A surface made largely of charged loops poses an awkward chemical problem. Its lysines, arginines and aspartates are well solvated, so a binder must repay the cost of displacing water through hydrogen bonds, ion pairs or close packing. Here that surface belongs to the C-terminal domain of a CdiA tRNA nuclease, and the binder is a nanobody.

The target sequence is: MAQSKHDVKVKEKANSLKRQGWKVKADVKGYDRPDPIGKYKRIPDIQAEKAGARKIIEVETKDTMKRDKKQHETFRRSAAHRKRTSFEIEEV

The starting nanobody is: QVQLVESGGGLVQAGGSLRLSCAASGFDLTGTNRAWYRQAPGKEREWVAAISGGGYTKKYADSVKGRFTISRDNAKNTVYLQMNSLKPEDTAVYYCYVDYYDEYWGQGTQVTVSA

Backbone model:
């Protein structure tokens, strides 16, 4: 599938966070699903929570970085409005 | 440019079912979030359902949860909305939506549910 590099990286990052003790939701087989964010109900690749800290993570390739700019803006704003919350981009 | 074309709307009795389709052309939308919205006369456009780029996450507005199912077929560049147990309050123009560098909306398809 055209999505395979993206999905592999989502799974790897989700697994890594889970091993570090985070409670993880991810848009990949084997995880609870992420919650939509913002007015347009955008679905992040990964959400993680540990001891009150939160992460929103998007996986992007070089080609998709510009494609998903509005999603990134939504997630960045969401993180900025919550204590101990970060938005991160994981590049493949 | 992305073009989105909805189809499958129509007139149906309450309790009935319809399946909406949104075929995309111009670019392969595999890996993008896809969504359905609707707008009833005199009301603001409201979110109905979304499916994630990976396809593993499907989310619904509370008013349609349990009755509507969103799905996608990437080979056909198409997203679907299966609408069961339709109610008169589901009457609206249904629009599909994608964010692919820019925001794109379909032309809409009318769904009318008679009592």
């Amino acid at each position: 599938m055209a999505q395979s590099k993206h999905d592999v990286k989502v799974k790897e990052k989700a697994n890594s966070l889970k091993r570090q003790g985070w409670k993880v939701k991810a848009d990949v087989k084997g995880y609870d699903r992420p919650d939509p964010i913002g007015k347009y109900k955008r679905i992040p690749d990964i959400q993680a929570e540990k001891a009150g800290a939160r992460k929103i993570i998007e996986v992007e390739t070089k080609d998709t970085m510009k494609r998903d700019k509005k999603q990134h803006e939504t997630f960045r704003r969401s993180a900025a409005h919550r204590k101990r919350t970060s938005f991160e981009i994981e590049e493949v | 440019q992305v073009q989105l074309v909805e189809s499958g709307g129509g007139l149906v009795q309450a309790g009935g079912s319809l399946r909406l389709s949104c075929a995309a052309s111009g670019f392969d939308l595999t890996g993008t979030n896809r969504a359905w919205y609707r707008q009833a006369p005199g009301k603001e456009r409201e979110w109905v359902a979304a499916i994630s780029g990976g396809g593993y996450t499907k989310k619904y507005a509370d008013s349609v949860k349990g009755r509507f199912t969103i799905s996608r077929d990437n080979a056909k560049n198409t997203v679907y909305l299966q609408m069961n147990s339709l109610k008169p309050e589901d009457t609206a123009v249904y629009y599909c939506y994608v964010d692919y560098y820019d925001e794109y909306w379909g032309q809409g398809t009318q769904v009318t549910v008679s009592a």

Every structure and every effect on binding below is a computational prediction, not a measurement. Residues are numbered sequentially along each chain, without an antibody numbering scheme. Each step makes substitutions in the template, the best nanobody so far, and is compared with it.

The first step combines p.Gly31Leu in CDR1 with p.Ser52Val in CDR2. Gly31 hydrogen-bonds through its backbone to target Arg67, while Ser52 bonds to target Asp27 and rests on Ile43. For this variant, we'd expect far weaker binding than the template's. No reliable pose emerges. Valine lacks serine's hydroxyl and leucine may crowd the loop, but either could be responsible.

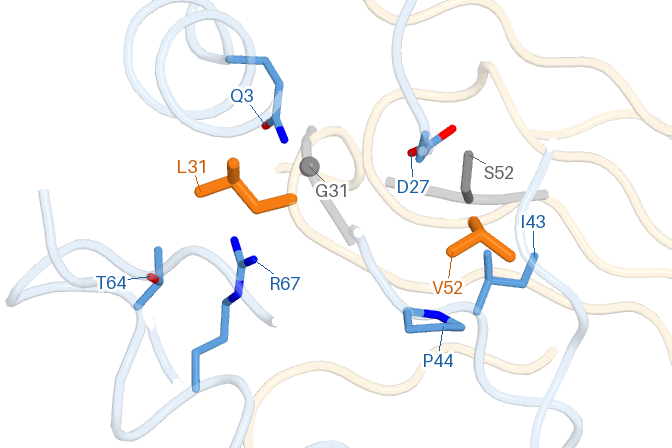
Substitutions p.Gly31Leu and p.Ser52Val, overlaid on the template's pose near target Asp27, Ile43 and Arg67, with old side chains gray, new ones orange and target residues blue. Dashes in these pictures mark polar contacts in a single prediction; the description keeps to bonds found in a majority of the models.

Next come p.Asn33Gln in CDR1 and p.Tyr56Lys in CDR2. Asn33 hydrogen-bonds to target Gln71 and the Ile43 backbone. Tyr56 lies across target Asp27, Val28, Lys29 and Arg33, with backbone bonds to Asp27 and Arg33. In the calculation, the pair appears to boost binding, and it becomes the template. Gln33 bonds to the backbone of target Lys41 and Ile43 and packs against Ile43, whereas Lys56 keeps only the Asp27 packing and the Arg33 bond. Glutamine's longer reach may explain the gain, though neither substitution is isolated.

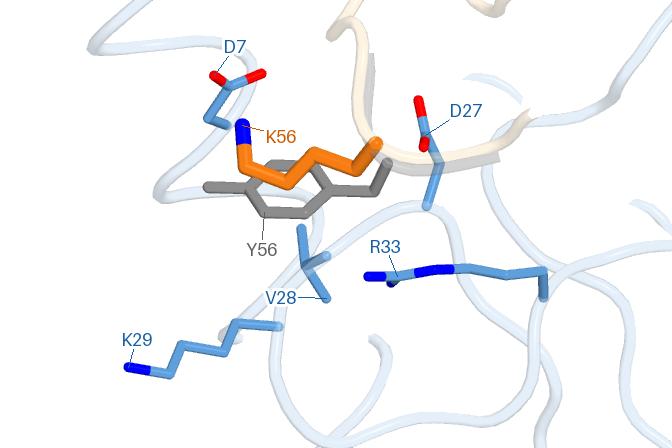
Substitution p.Tyr56Lys beside target Asp27, Val28, Lys29 and Arg33.

In CDR3, p.Tyr100Arg replaces a ring that leans on target Arg67. The predicted effect on binding is unfavorable. Arg100 still touches Arg67, but brings positive charges together, and binder Thr32 loses its contact with that residue. Repulsion probably contributes, along with the loss of the ring.

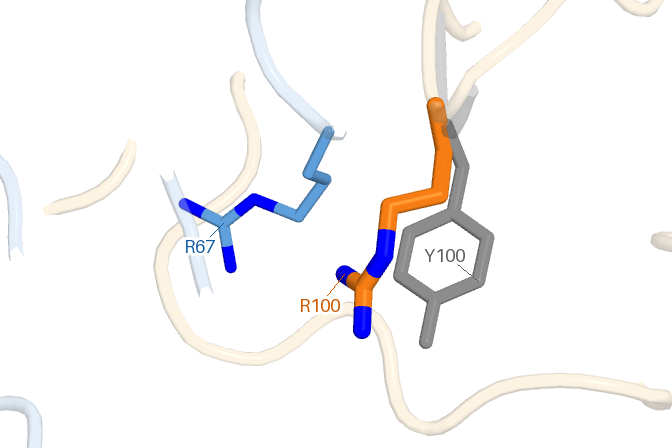
Substitution p.Tyr100Arg beside target Arg67.

The following step pairs p.Gln33Trp with p.Lys59Trp. Gln33 holds the backbone of target Lys41 and Ile43; Lys59, in CDR2, forms a salt bridge with target Asp35, bonds to the Pro34 backbone and touches Pro36. With both substitutions, computed affinity falls sharply. The model cannot place the binder with confidence. Tryptophan may be too bulky to stand in for the amide at 33, although this pair cannot establish that.

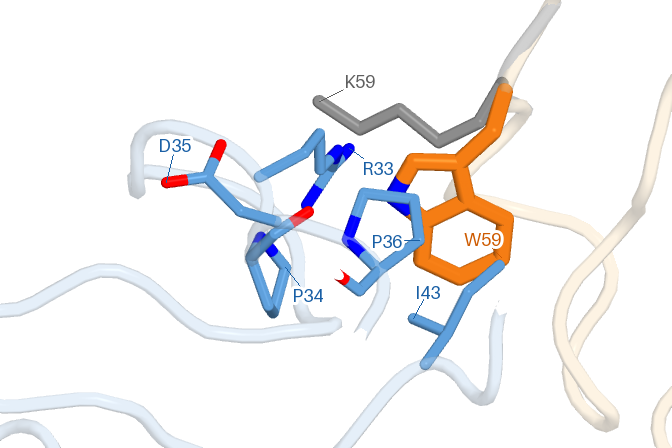
Substitution p.Lys59Trp, overlaid on the template's pose near target Pro34, Asp35 and Pro36.

On its own, p.Gln33Glu keeps the shape of the side chain that bonds to target Lys41 and Ile43 but gives it a charge. Predicted binding is greatly reduced, and no dependable pose remains. Glutamate cannot donate a hydrogen bond to a backbone carbonyl and is costly to bury, which likely outweighs any attraction to the basic residues nearby.

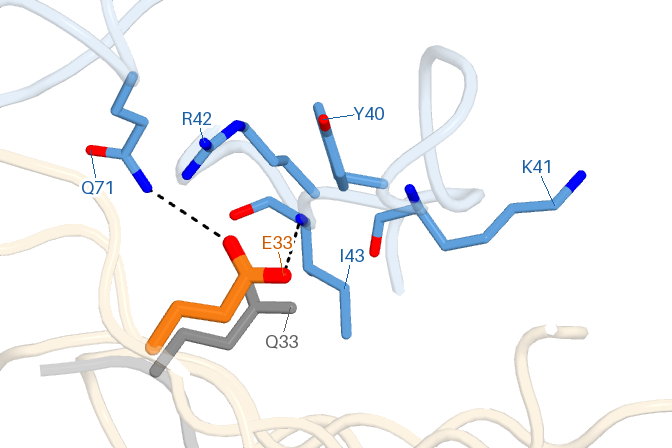
Substitution p.Gln33Glu near target Lys41, Arg42, Ile43 and Gln71.

With p.Tyr100Leu, an aliphatic side chain replaces the ring against target Arg67. The modelled interface binds much worse. Leu100 still meets Arg67, but binder Tyr101 loses its backbone bond to that residue, and binder Glu103 loses a salt bridge to target Lys70. Taken with the arginine result, this suggests a need for a flat aromatic face, which suits a guanidinium group.

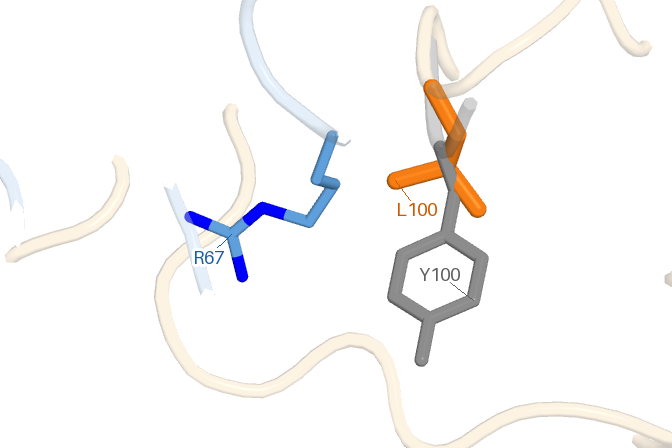
Substitution p.Tyr100Leu beside target Arg67.

Both p.Gly31Lys and p.Gly54Leu add side chains where there were none. Gly31 makes its backbone bond to target Arg67, and Gly54, in CDR2, only grazes target Gln3 and Asp27. We'd expect this variant to bind far more weakly than the template. Leu54 reaches target Asp7, but Lys31 barely meets Arg67, and both the backbone bond and binder Thr32's packing there disappear. A loosened hold on Arg67 is a plausible cause, though either substitution could be at fault.

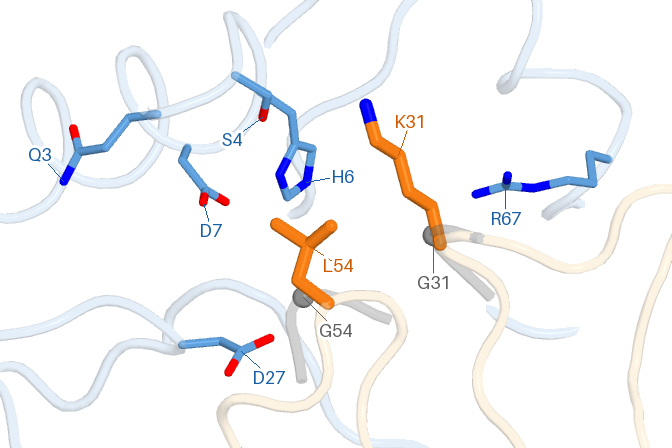
Substitutions p.Gly31Lys and p.Gly54Leu near target Ser4, Asp7, Asp27 and Arg67.

In CDR3, p.Asp99Thr alters a residue that forms a salt bridge with target Arg42 and packs against Lys70. According to the model, it appears to strengthen binding, and it is carried forward. Thr99 hydrogen-bonds to Arg42 and keeps the Lys70 contact. Binder Gln33 now also packs against Arg42, and binder Thr30 gains a backbone bond to Arg67, although the Glu103 bridge to target Lys70 goes. A neutral hydroxyl may satisfy the arginine at a lower desolvation cost than a carboxylate.

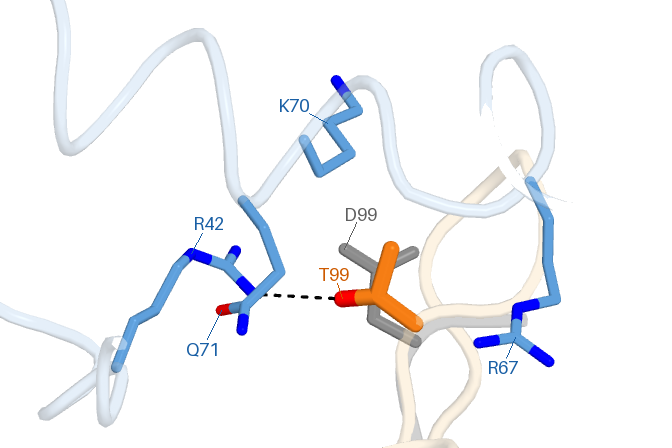
Substitution p.Asp99Thr among target Arg42, Arg67, Lys70 and Gln71.

Back in CDR2, p.Gly53Ala accompanies p.Lys59Ser. Gly53 brushes target Gln3 and Asp27, while Lys59 now simply rests on target Pro36. The computed effect on binding is unfavorable. Ala53 hardly touches Asp27, Ser59 still meets Pro36, and binder Thr30 loses its bond to target Arg67. These modest changes do not clearly explain the result.

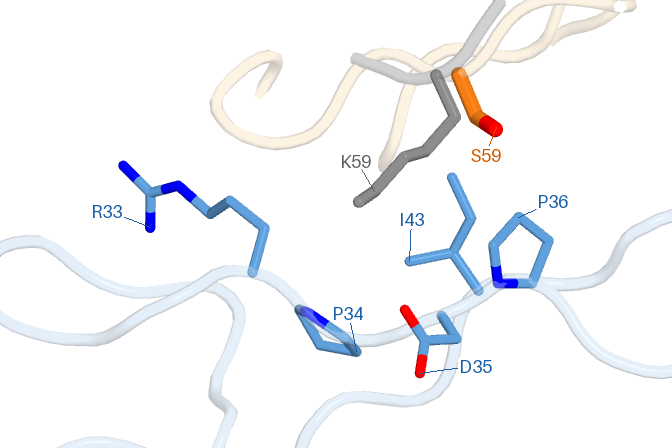
Substitution p.Lys59Ser near target Pro34, Asp35 and Pro36.

The same loop then receives p.Gly54Ser and p.Lys56Tyr. Gly54 skims target Gln3, Asp7 and Asp27; Lys56 packs against Asp27 and makes a backbone bond to target Arg33. Predicted affinity rises, and this variant becomes the template. Ser54 hydrogen-bonds to Asp27, while the restored Tyr56 spreads over target Asp27, Val28, Lys29 and Arg33, keeps the backbone bond and adds one to the target's Tyr31 backbone. Both plausibly help, which hints that the earlier gain came from Gln33 rather than Lys56.

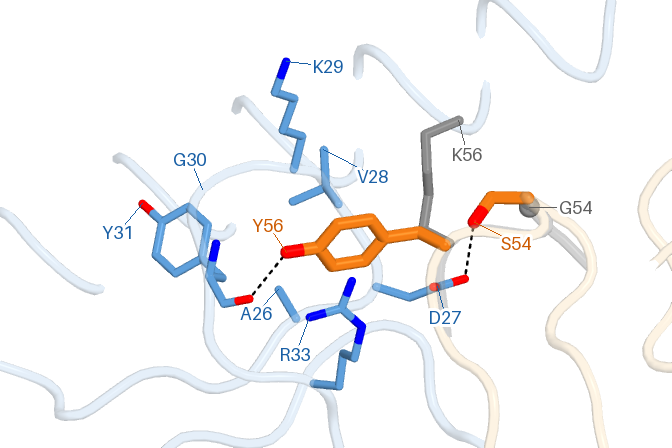
Substitutions p.Gly54Ser and p.Lys56Tyr along the target stretch from Ala26 to Arg33.

Now p.Thr30Ser in CDR1 joins p.Lys58Met in CDR2. Thr30 has only a glancing contact with target Arg67, and Lys58 has no steady partner. With these applied, predicted binding is maintained, so the template stands. Ser30 remains marginal and Met58 just brushes target Arg33. Both positions seem too peripheral for these changes to matter.

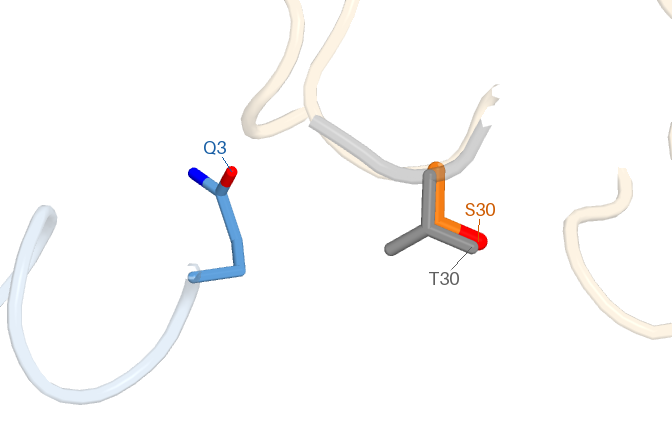
Substitution p.Thr30Ser near target Gln3.

The next step couples p.Gln33Asn with p.Glu103His in CDR3. Gln33 bonds to the target backbone and packs against Arg42 and Ile43, while Glu103 only skirts target Tyr40, Arg42 and Lys70. The interface is predicted to bind far worse. There is no trustworthy pose to inspect. A shorter amide may miss the Lys41 backbone, but the starting design docked with Asn33, so the histidine or the altered surroundings may also matter.

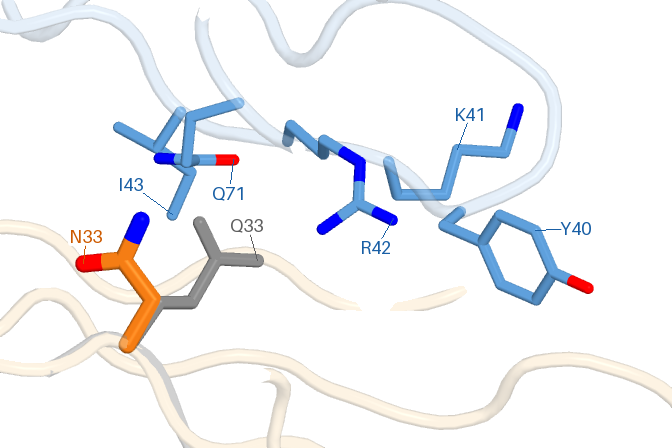
Substitution p.Gln33Asn, overlaid on the template's pose near target Lys41, Ile43 and Gln71.

Alone, p.Lys59Leu removes the charge from a side chain lying against target Arg33 and Pro36. We'd expect binding on par with the template's, and the lysine stays. Leu59 packs against target Pro36 and Ile43, while binder Thr57 loses touch with Pro34. Nonpolar contact seems to be enough here.

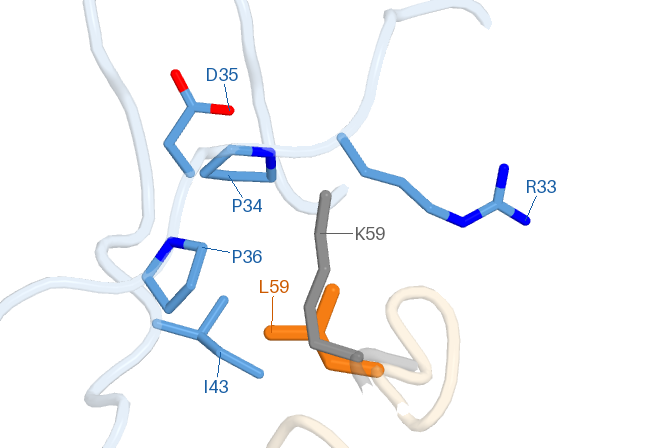
Substitution p.Lys59Leu near target Arg33, Pro36 and Ile43.

Another step brings together p.Thr30His and p.Lys59Trp, at residues that respectively graze target Arg67 and rest on target Arg33 and Pro36. In the model, the pair appears neutral for binding and is not kept. His30 touches target Gln3 and makes a backbone bond to Arg67. Trp59 covers target Pro34, Asp35, Pro36 and Ile43 and bonds to the Pro34 backbone, but binder Tyr56 lets go of Arg33. Gains and losses may cancel. Since Trp59 can be accommodated, Trp33 is the likelier culprit in the earlier tryptophan pair.

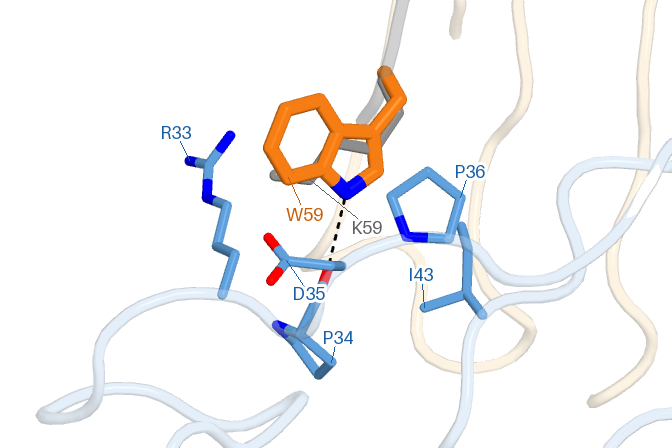
Substitution p.Lys59Trp among target Arg33, Pro34, Asp35, Pro36 and Ile43.

With p.Gln33Trp and p.Ser52Lys, larger side chains replace the amide that holds the backbone of target Lys41 and Ile43 and the hydroxyl that bonds to target Asp27. The predicted effect on binding is strongly unfavorable. Trp33 packs against target Arg42, Ile43 and Gln71, and Lys52 forms salt bridges with target Asp45 and Glu58. Yet the original hydrogen bonds to Lys41 and Asp27 vanish, as does binder Thr99's bond to Arg42. The new contacts apparently cannot make up for them.

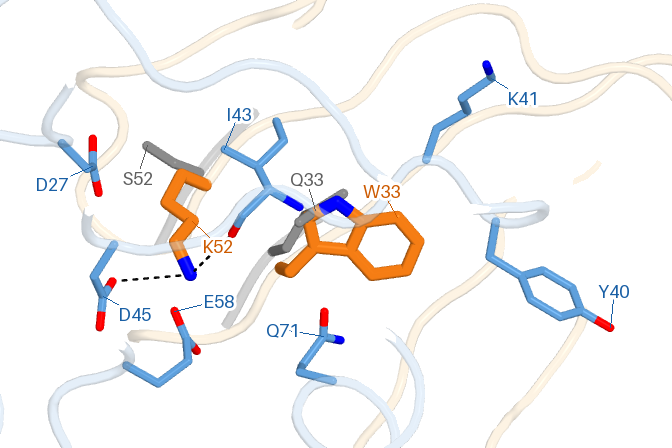
Substitutions p.Gln33Trp and p.Ser52Lys near target Asp27, Lys41, Ile43, Asp45 and Glu58.

At the end of CDR3, p.Glu103Leu changes a residue in only loose contact with target Tyr40, Arg42 and Lys70. Computed affinity stays where it was, and the template is retained. Leu103 and binder Trp105 pack against Tyr40, and binder Tyr37 bonds to the backbone of target Lys39. The added contacts bring no evident gain, but the acid seems dispensable.

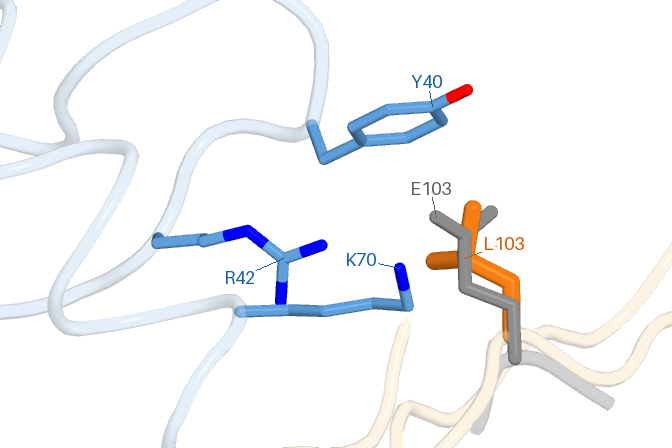
Substitution p.Glu103Leu near target Tyr40, Arg42 and Lys70.

Then p.Thr57Tyr in CDR2 is combined with p.Thr99Glu. Thr57 bonds to target Asp27 through both backbone and side chain and nestles against Arg33, Pro34 and Ile43; Thr99 bonds to target Arg42 and touches Lys70. Binding is expected to be severely reduced. The model finds no convincing arrangement. Tyrosine may overfill a snug site, and glutamate restores a charge where threonine outperformed aspartate, but their effects cannot be separated.

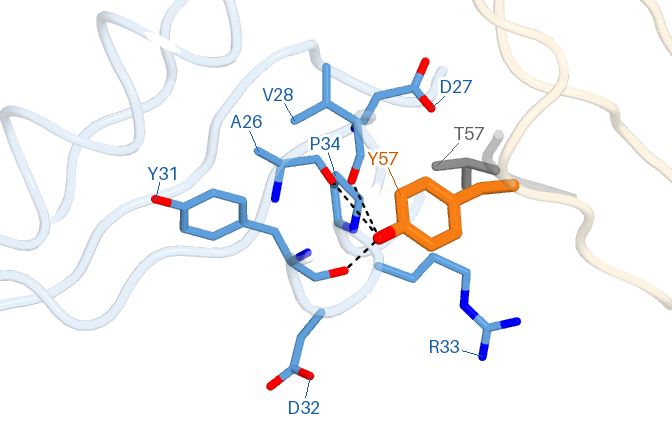
Substitution p.Thr57Tyr, overlaid on the template's pose near target Asp27, Arg33 and Pro34.

Substitutions p.Tyr56Gln and p.Tyr101Trp each exchange a tyrosine. Tyr56 covers target Asp27, Val28, Lys29 and Arg33, while Tyr101, in CDR3, packs against target Lys66 and Arg67 and pairs its backbone with that of Arg67. The modelled interface binds worse. Trp101 preserves those contacts. Gln56 bonds to target Lys29 and Arg33 but packs only against Val28, so lost coverage at 56 is the more likely explanation.

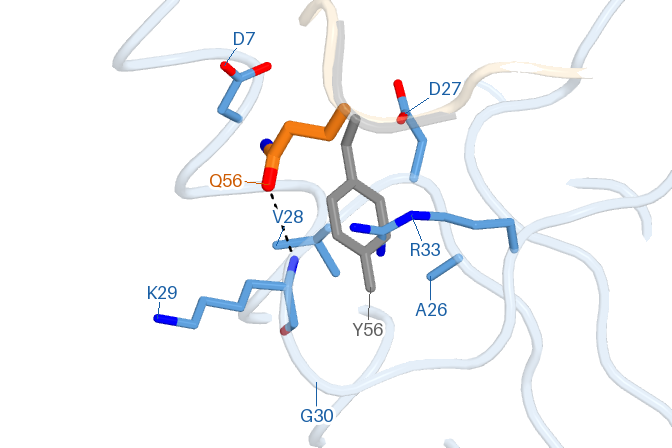
Substitution p.Tyr56Gln beside target Asp27, Val28, Lys29 and Arg33.

With p.Ser52Asp, a carboxylate replaces the hydroxyl that bonds to target Asp27 beside Ile43. We'd expect much weaker binding than the template's. No credible pose is obtained. Facing acids probably repel, and aspartate, like valine and lysine, cannot reproduce serine's short-range hydrogen-bond donation.

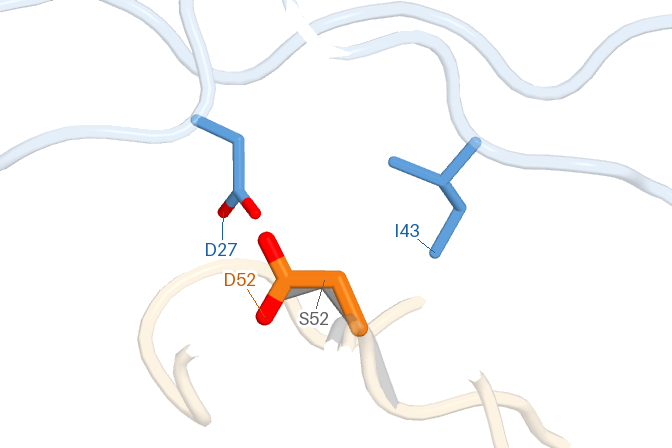
Substitution p.Ser52Asp, overlaid on the template's pose near target Asp27 and Ile43.

The best design overall carries p.Asn33Gln, p.Gly54Ser and p.Asp99Thr, with the original tyrosine back at 56. It is predicted to bind far better than the starting nanobody, through a confidently modelled interface.

Its sequence is: QVQLVESGGGLVQAGGSLRLSCAASGFDLTGTQRAWYRQAPGKEREWVAAISGSGYTKKYADSVKGRFTISRDNAKNTVYLQMNSLKPEDTAVYYCYVTYYDEYWGQGTQVTVSA

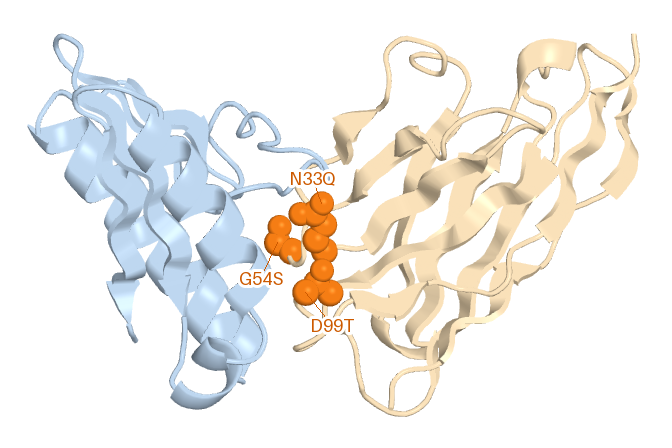
The whole final complex, with the target pale blue, the binder pale orange and side chains that differ from the start as orange spheres.

On this heavily charged target, the predictions favor neutral hydrogen-bonding groups and aromatic rings. Target Asp27 is best met by small hydroxyls at binder Ser52, Ser54 and Thr57, with Tyr56 covering the adjoining loop. The target's Lys41 to Ile43 segment suits the amide of binder Gln33 and the hydroxyl of Thr99, supported by framework Trp47 and CDR3 Tyr97, which were never varied. Target Arg67 favors an aromatic ring at binder position 100, flanked by Tyr101, Thr32 and the backbone of Gly31.

Binder positions 30, 58, 59 and 103 accept some substitutions without predicted gain. The predictions argue against acids at 33 and 52, against aspartate in place of Thr99, and against arginine or leucine at 100. Larger side chains at 31, 33, 52 and 57 also look risky, although that evidence comes only from paired substitutions.